# Mutating a nanobody against a Curtobacterium immunity protein

The target is immunity protein 8 of a Curtobacterium polymorphic toxin system: MKAQVRFISTNDGEDFEGVVLEDPDDVDIWITVMAGPVDVPGQESFQLRVRSPLSLTRELNQWGPLHERHMIVVAKWDPQQIRSFINRLFTQAEGRDWNEVGEKLSRLGYWEFEDYKP

The starting binder is a nanobody of 121 residues: QVQLQESGGGLVQPGGSLRLSCAASGFPIIDALNYWVRQAPEKGLEWVSTITPDGGTTYYKESVKGRFTVSRDNAKNTLYLQMNSLKPEDAAQYYCATVIVDEEGSFYVYRGQGTQVTVSS

Structure prediction before any mutation:
């Protein structure tokens, strides 16, 4: 069984590709990925934080070393590239049933620079 | 224990060159996202350049493209920033930083103490 991405939104429910950043070098946003099983109705939401190096370093200057989960690290704000990466990550999570697939998806924290390795 | 130590800062004239080094220990630099940021006294923190894990794709802030080159030496576990055609606006404390991801998908972010670059006539 595999996942299908159905929509990616910001916290206000709008498509994340409509986001306008004050500084494209400084990415720190929360997105919600709506995904469900292929070919059957139903979906769940998965929250991920999208951050760039500048955002991470600003937090370090305040608190020292950081430990984060459920994060995608991006080099730049490129919504189409980010969408393609998320689609790839979600379709690579396979399982016997939706509970197993959903559990894998809930643990995501990835570079945009690497493919998911089960 | 992860450590990052910058060096190579100093005083140069406009148009001059410097090479910054960042010696890393506690992790293989090839496995991490490595980047340079800078801070001047009257400016906020500014991203400068990034080099990605493995294949080493490089990214630059527009104002430094063509003048700065980020690179790494995996055998020495060291990140570099070659800075050419230096301008007064490049004067700052320069920091190297790294993002490491473990097998469970947890991210760890570290920064060095920085090295000062001064550009004066």

At the outset, the nanobody's CDR3 loop pairs backbone to backbone with target Leu66 and Glu68, while its framework rests on a helix carrying target Leu54 and Thr57. CDR1 and CDR2 reach target Trp111 and Phe113. Numbering runs sequentially along each chain and follows no antibody scheme.

All structures and binding effects here are computed, not measured. Each variant is built from the best design so far, called the reference, and compared with it.

## 1. Leu33Asn

Leu33Asn, compared with the reference, is predicted to reduce affinity for the target. In CDR1, Leu33 lies against target Trp111 and Phe113, whereas asparagine finds no lasting partner. Binder Thr52, Val99 and Val101 also lose their hold on this aromatic pair. A polar amide is probably a poor substitute for leucine's hydrocarbon surface, and Leu33 stays.

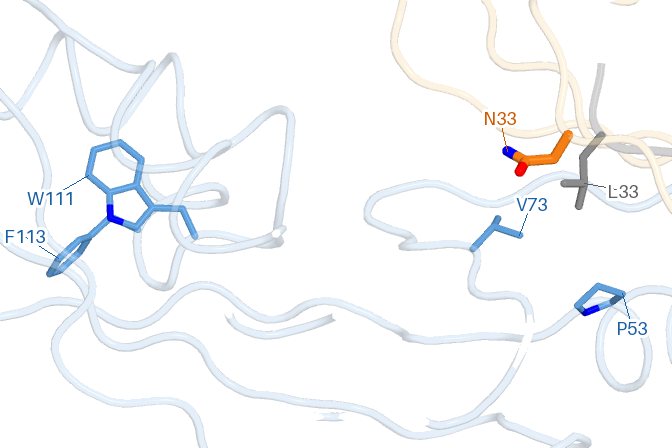
Leu33Asn near target Pro53, Val73, Trp111 and Phe113, with the old side chain gray, the new one orange and target residues blue. These views use one predicted model apiece and draw its polar contacts as dashes; the text follows the consensus of the predictions, so the two can differ.

## 2. Ile100Leu

Predicted affinity after Ile100Leu stands level with that of the reference. This CDR3 isoleucine only grazes target Trp111, and leucine makes no steady contact, so there seems little to gain or lose. A tie leaves the reference unchanged.

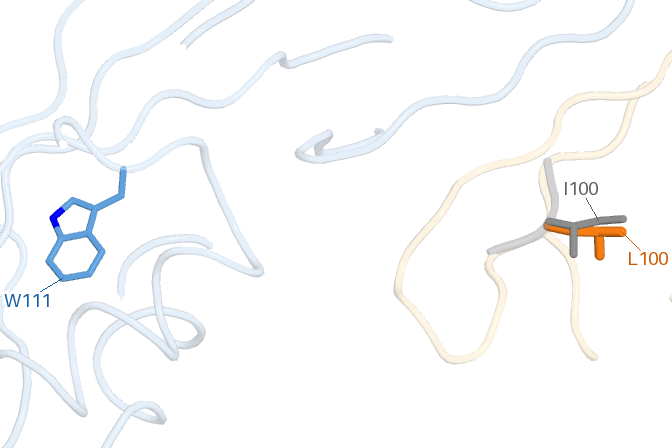
Ile100Leu beside target Trp111.

## 3. Leu33Phe, Phe107Gln and Tyr108Asn

Swap in Leu33Phe, Phe107Gln and Tyr108Asn, and the nanobody is expected to bind much like the reference. Binder position 33 moves from target Trp111 and Phe113 to Pro53, Val73 and Val74. In CDR3, Gln107 trades broad aromatic packing for a hydrogen bond to the backbone of target Met71, which it still touches. Binder Asn108 hydrogen-bonds to target His67, where tyrosine packed. Gains and losses may cancel, and none of these mutations is kept.

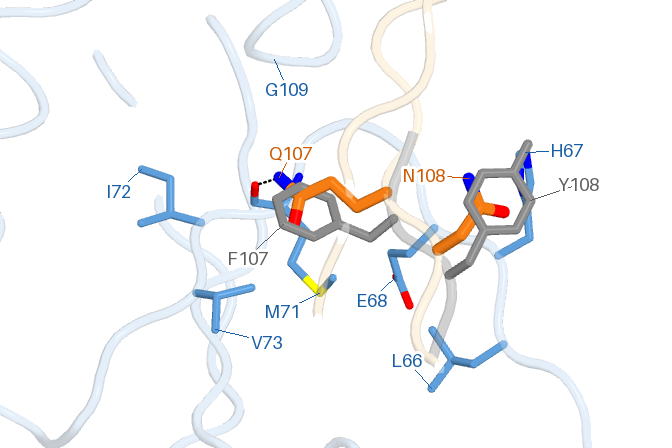
Phe107Gln and Tyr108Asn with target residues including His67, Glu68, Met71 and Val73.

## 4. Asp31Ile, Tyr35Leu and Tyr108Thr

In terms of predicted binding, Asp31Ile, Tyr35Leu and Tyr108Thr make the nanobody far inferior to the reference. In CDR1, Tyr35 hydrogen-bonds to target Thr57 and the backbone of target Pro53. Leucine touches both but has no hydroxyl to form those bonds.

Binder position 31 hardly meets the target either way, and Thr108 stays on target His67, although binder Ser106 lets go of it. The missing tyrosine bonds are a plausible cause, but the three mutations cannot be separated, and all are dropped.

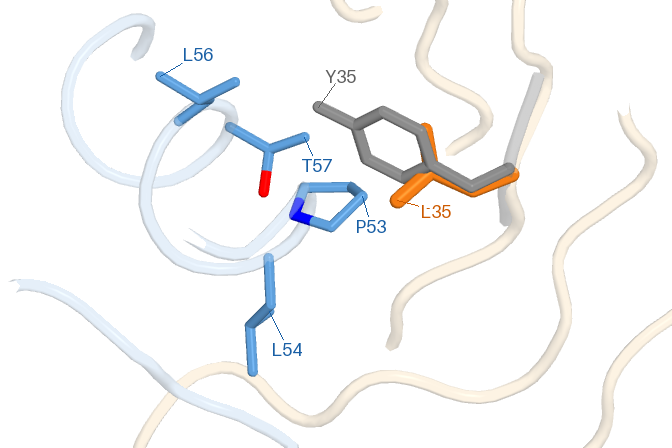
Tyr35Leu with target Pro53, Leu54, Leu56 and Thr57.

## 5. Tyr35Phe and Gly105Ala

By the model's reckoning, the variant with Tyr35Phe and Gly105Ala is a weaker binder than the reference. Binder Phe35 keeps a ring against target Pro53 but loses the hydrogen bonds, while Ala105 in CDR3 only brushes the target, as glycine did. The nanobody also shifts its position. Suspicion again falls on the lost hydroxyl, though alanine may contribute, and the reference stands.

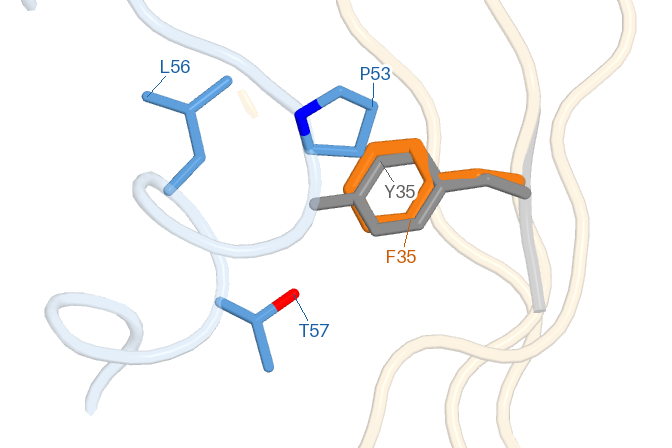
Tyr35Phe with target Pro53, Leu56 and Thr57.

## 6. Tyr35Gln, Ser106Asp and Phe107Val

The combination of Tyr35Gln, Ser106Asp and Phe107Val is predicted to reduce affinity sharply compared with the reference. It replaces the binder side chains that bond to target Thr57 and His67 and that cover target Met71 and Val73. No reliable bound arrangement emerges, so the new contacts cannot be read, and the variant is discarded.

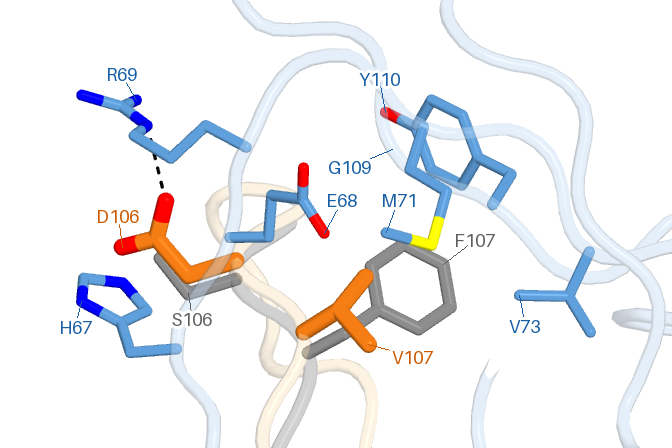
Phe107Val and Ser106Asp with target residues including His67, Glu68, Met71 and Val73.

## 7. Phe107His

Computed affinity after Phe107His stands about level with that of the reference. Phenylalanine spreads over target Met71, Val73, Gly109, Tyr110 and Trp111. Histidine packs only against Met71, but keeps the main-chain pairing with target Glu68 and adds hydrogen bonds to the backbones of both residues. Polar bonds apparently can make up for lost packing here. The reference does not change.

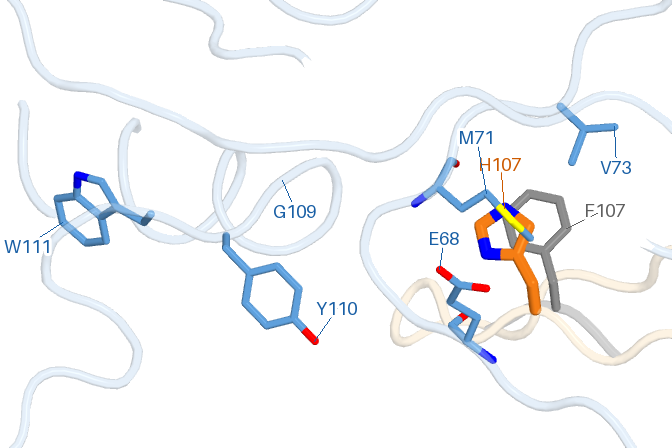
Phe107His among target Glu68, Met71, Val73, Gly109, Tyr110 and Trp111.

## 8. Phe107Ala

Swap in Phe107Ala and the nanobody ends up a weaker binder in the prediction. Alanine retains only the main-chain bond to target Glu68. Unlike histidine, it offers nothing in exchange for the ring, which suggests that this position needs a side chain long enough to reach target Met71. The mutation is set aside.

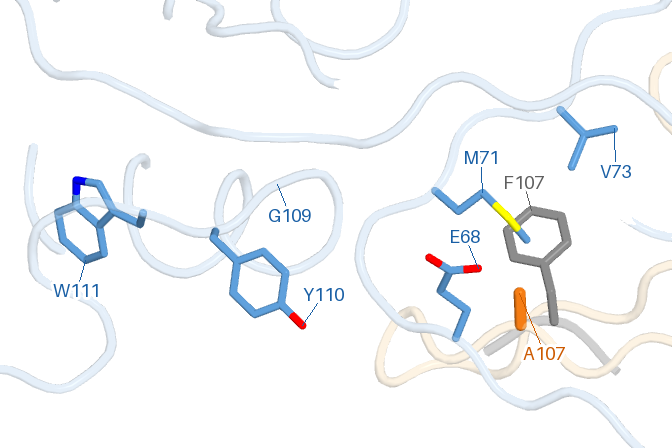
Phe107Ala among target Glu68, Met71, Val73, Gly109, Tyr110 and Trp111.

## 9. Tyr59Asp and Gly105Tyr

For binding the target, Tyr59Asp and Gly105Tyr are expected to make the nanobody superior to the reference. In CDR2, Asp59 keeps tyrosine's contact with target Ala75 and adds a salt bridge to target Lys76. In CDR3, Tyr105 lies against target Arg107, whose long side chain and flat charged tip suit an aromatic ring. Either mutation, or both, could supply the gain.

Binder Leu33 meanwhile moves from target Trp111 and Phe113 to Val73, so that aromatic pair appears dispensable. This variant becomes the reference.

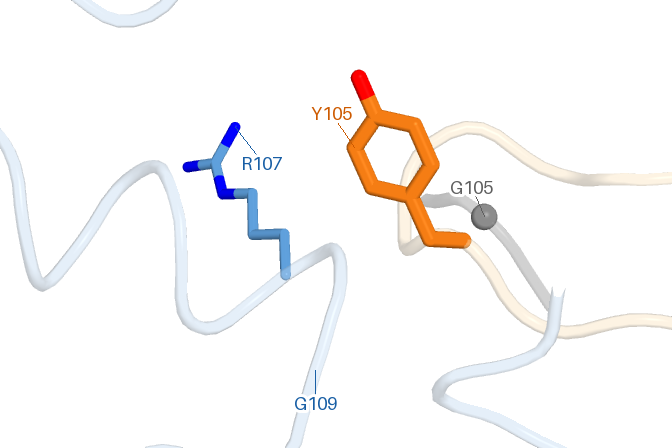
Gly105Tyr with target Arg107 and Gly109.

## 10. Phe107Leu

By the model's reckoning, the Phe107Leu variant is a stronger binder than the new reference. Leucine preserves the main-chain bond to target Glu68 and the contact with target Met71, but gives up the ring's packing against target Glu68 and Val73. A smaller side chain may sit more comfortably, though the contacts alone do not explain the gain. Leu107 is carried forward.

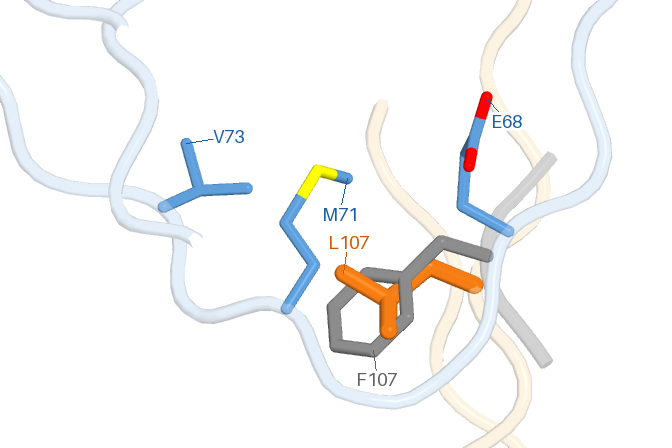
Phe107Leu with target Glu68, Met71 and Val73.

## 11. Leu33Lys

Leu33Lys, compared with the reference, is predicted to lower affinity for the target. Lysine still touches target Val73 and even adds a hydrogen bond to its backbone. The cost of drawing a charge out of water and against a nonpolar residue may outweigh that bond. As with asparagine earlier, leucine is preferred and remains.

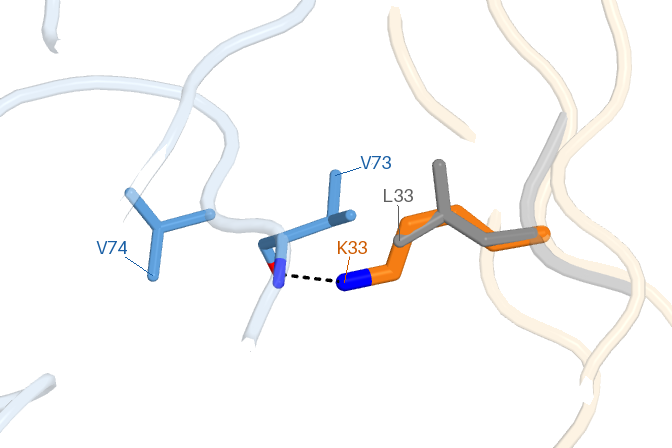
Leu33Lys beside target Val73 and Val74.

## 12. Leu33Asn, Tyr105Leu and Leu107Phe

Modelled affinity after Leu33Asn, Tyr105Leu and Leu107Phe stands far below that of the reference. Binder Asn33 loses target Val73, and Leu105 reaches target Arg107 but not Leu108, both of which tyrosine now covers. Binder Phe107 regains packing against target Glu68 and Val73. Asn33 and Phe107 have each fared worse than leucine in single comparisons, so the loss is probably shared. Nothing is retained.

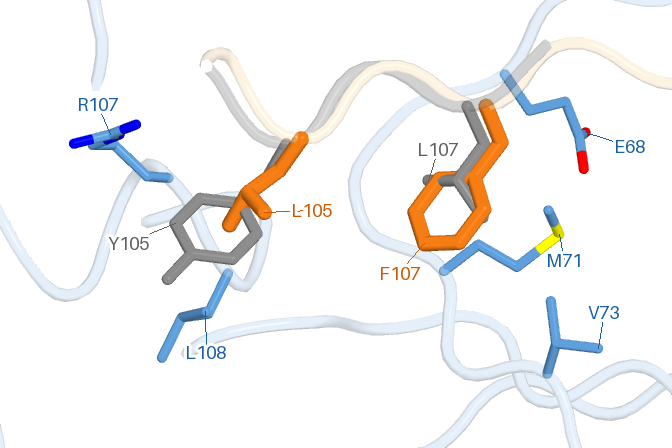
Leu107Phe and Tyr105Leu with target Glu68, Met71, Val73, Arg107 and Leu108.

## 13. Tyr35Pro, Thr50Ile and Tyr105Phe

Swap in Tyr35Pro, Thr50Ile and Tyr105Phe, and the prediction is a much weaker binder. In the reference, these positions meet target Pro53 and Thr57, Ala75, and Arg107 and Leu108, respectively. The variant cannot be placed on the target with confidence. Proline lacks tyrosine's hydroxyl and may distort the nanobody's backbone, but its share of the loss is unknown. The reference holds.

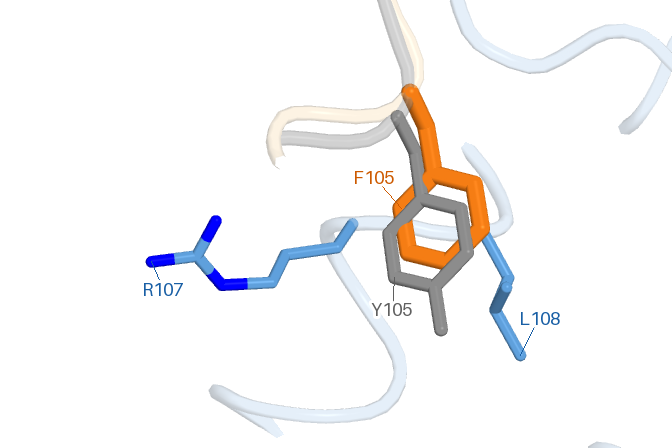
Tyr105Phe with target Arg107 and Leu108.

## 14. Glu104Asp, Ser106Gln and Leu107Asn

In terms of computed binding, Glu104Asp, Ser106Gln and Leu107Asn make the nanobody superior to the reference. Binder Asp104 maintains glutamate's salt bridge with target Arg107. Gln106 keeps serine's hydrogen bond to target His67 and also packs against it.

Binder Asn107 retains leucine's contacts and adds hydrogen bonds to the backbones of target Glu68 and Met71. An amide can both donate and accept such bonds, which likely suits this stretch of main chain. No single mutation can be credited, and all three enter the reference.

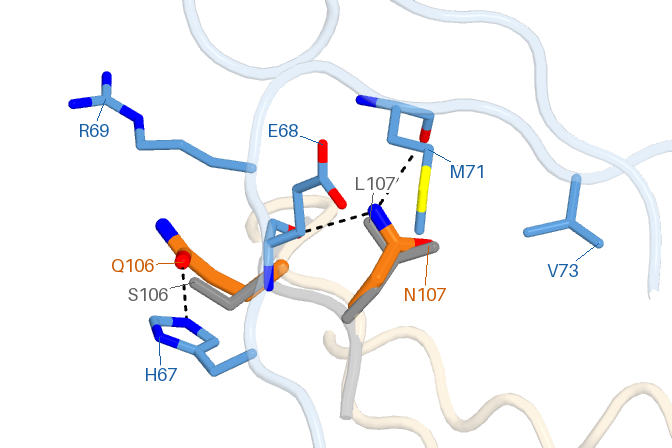
Leu107Asn and Ser106Gln with target His67, Glu68, Arg69, Met71 and Val73.

## 15. Tyr110Asp

By the model's reckoning, the Tyr110Asp variant is about as good a binder as the reference. Either side chain at this CDR3 position touches target Pro65. Binder Tyr108 gains a contact with that proline, while binder Gln106 stops packing against target His67. The ring seems inessential, but with no clear gain the nanobody keeps Tyr110.

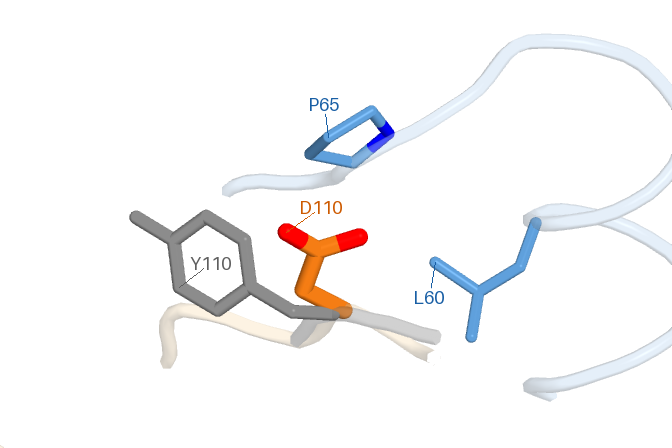
Tyr110Asp near target Leu60 and Pro65.

## 16. Tyr105Gly and Asn107Phe

Tyr105Gly with Asn107Phe, compared with the reference, is predicted to reduce affinity greatly. Both restore starting residues. Glycine has no side chain to lay over target Arg107 and Leu108, and phenylalanine reaches target Val73 at the price of asparagine's side-chain hydrogen bonds. Binder Trp47, Thr50 and Val99 also lose contacts, suggesting that the disturbance spreads across the interface. Neither reversion is kept.

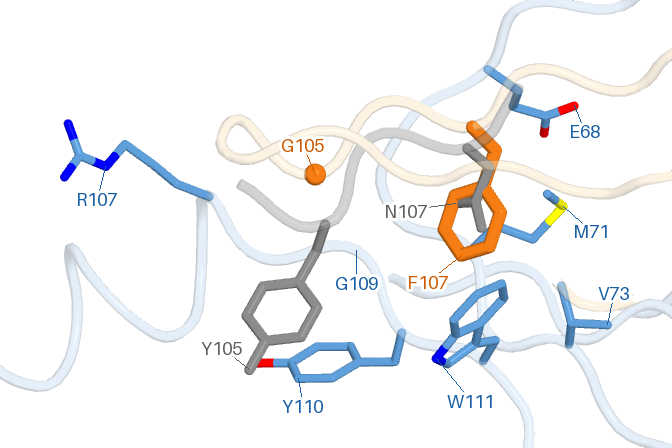
Asn107Phe and Tyr105Gly with target residues including Glu68, Met71, Val73 and Arg107.

## 17. Asn34Ser, Asp59Tyr and Asn107Phe

Predicted affinity after Asn34Ser, Asp59Tyr and Asn107Phe stands far below that of the reference. Position 34 in CDR1 has no stable target contact before or after. Binder Tyr59 still touches target Ala75 but forfeits the salt bridge to Lys76, and binder Phe107 again lacks the amide's hydrogen bonds. These polar losses probably matter most, although an indirect effect of serine remains possible. The reference is unchanged.

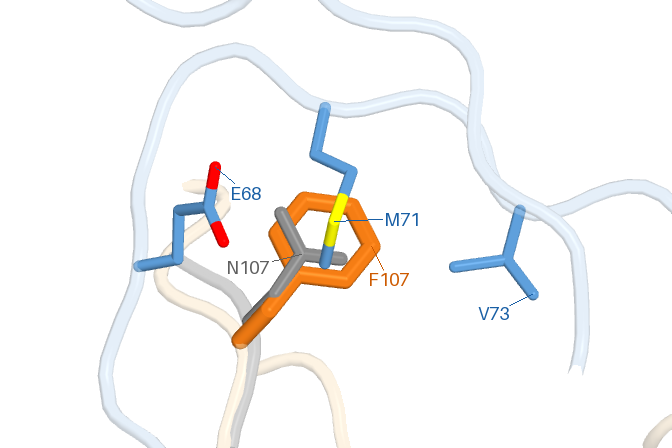
Asn107Phe with target Glu68, Met71 and Val73.

## The resulting design and what the target wants

The best design overall is variant 14: QVQLQESGGGLVQPGGSLRLSCAASGFPIIDALNYWVRQAPEKGLEWVSTITPDGGTTDYKESVKGRFTVSRDNAKNTLYLQMNSLKPEDAAQYYCATVIVDEDYQNYVYRGQGTQVTVSS

It carries Tyr59Asp, Glu104Asp, Gly105Tyr, Ser106Gln and Phe107Asn. Its interface is modelled with confidence, and it is predicted to bind far better than the starting nanobody.

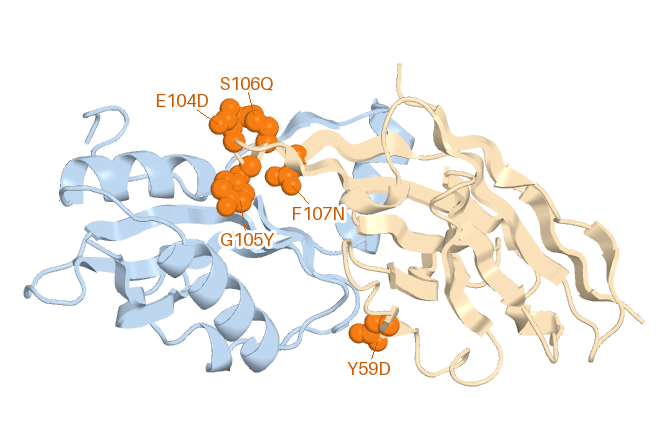
The whole final complex, with the target pale blue, the binder pale orange and the side chains that differ from the start as orange spheres.

The predictions favor a CDR3 whose backbone pairs with target Glu68 and Leu66 through binder positions 107 and 109. Position 107 does best with a medium-sized side chain that reaches target Met71: leucine or, alongside Asp104 and Gln106, an asparagine that bonds to the target backbone. Nearby, the favored design sets an acid at 104 and a tyrosine at 105 against target Arg107, and a hydrogen-bonding side chain at 106 against target His67.

Elsewhere, the predictions favor a hydrophobic binder residue at 33 for target Val73, tyrosine at 35 for target Pro53 and Thr57, and an acid at 59 for target Lys76. Framework Val37, Leu45 and Trp47 cover the target helix, and binder Lys61 pairs with target Asp25, though no variant tests these.

They disfavor asparagine or lysine at binder position 33, alanine at 107, and a return to phenylalanine there. Every variant that replaces Tyr35 is also predicted to bind more weakly, always in company with other mutations, so the cautious choice is to keep it.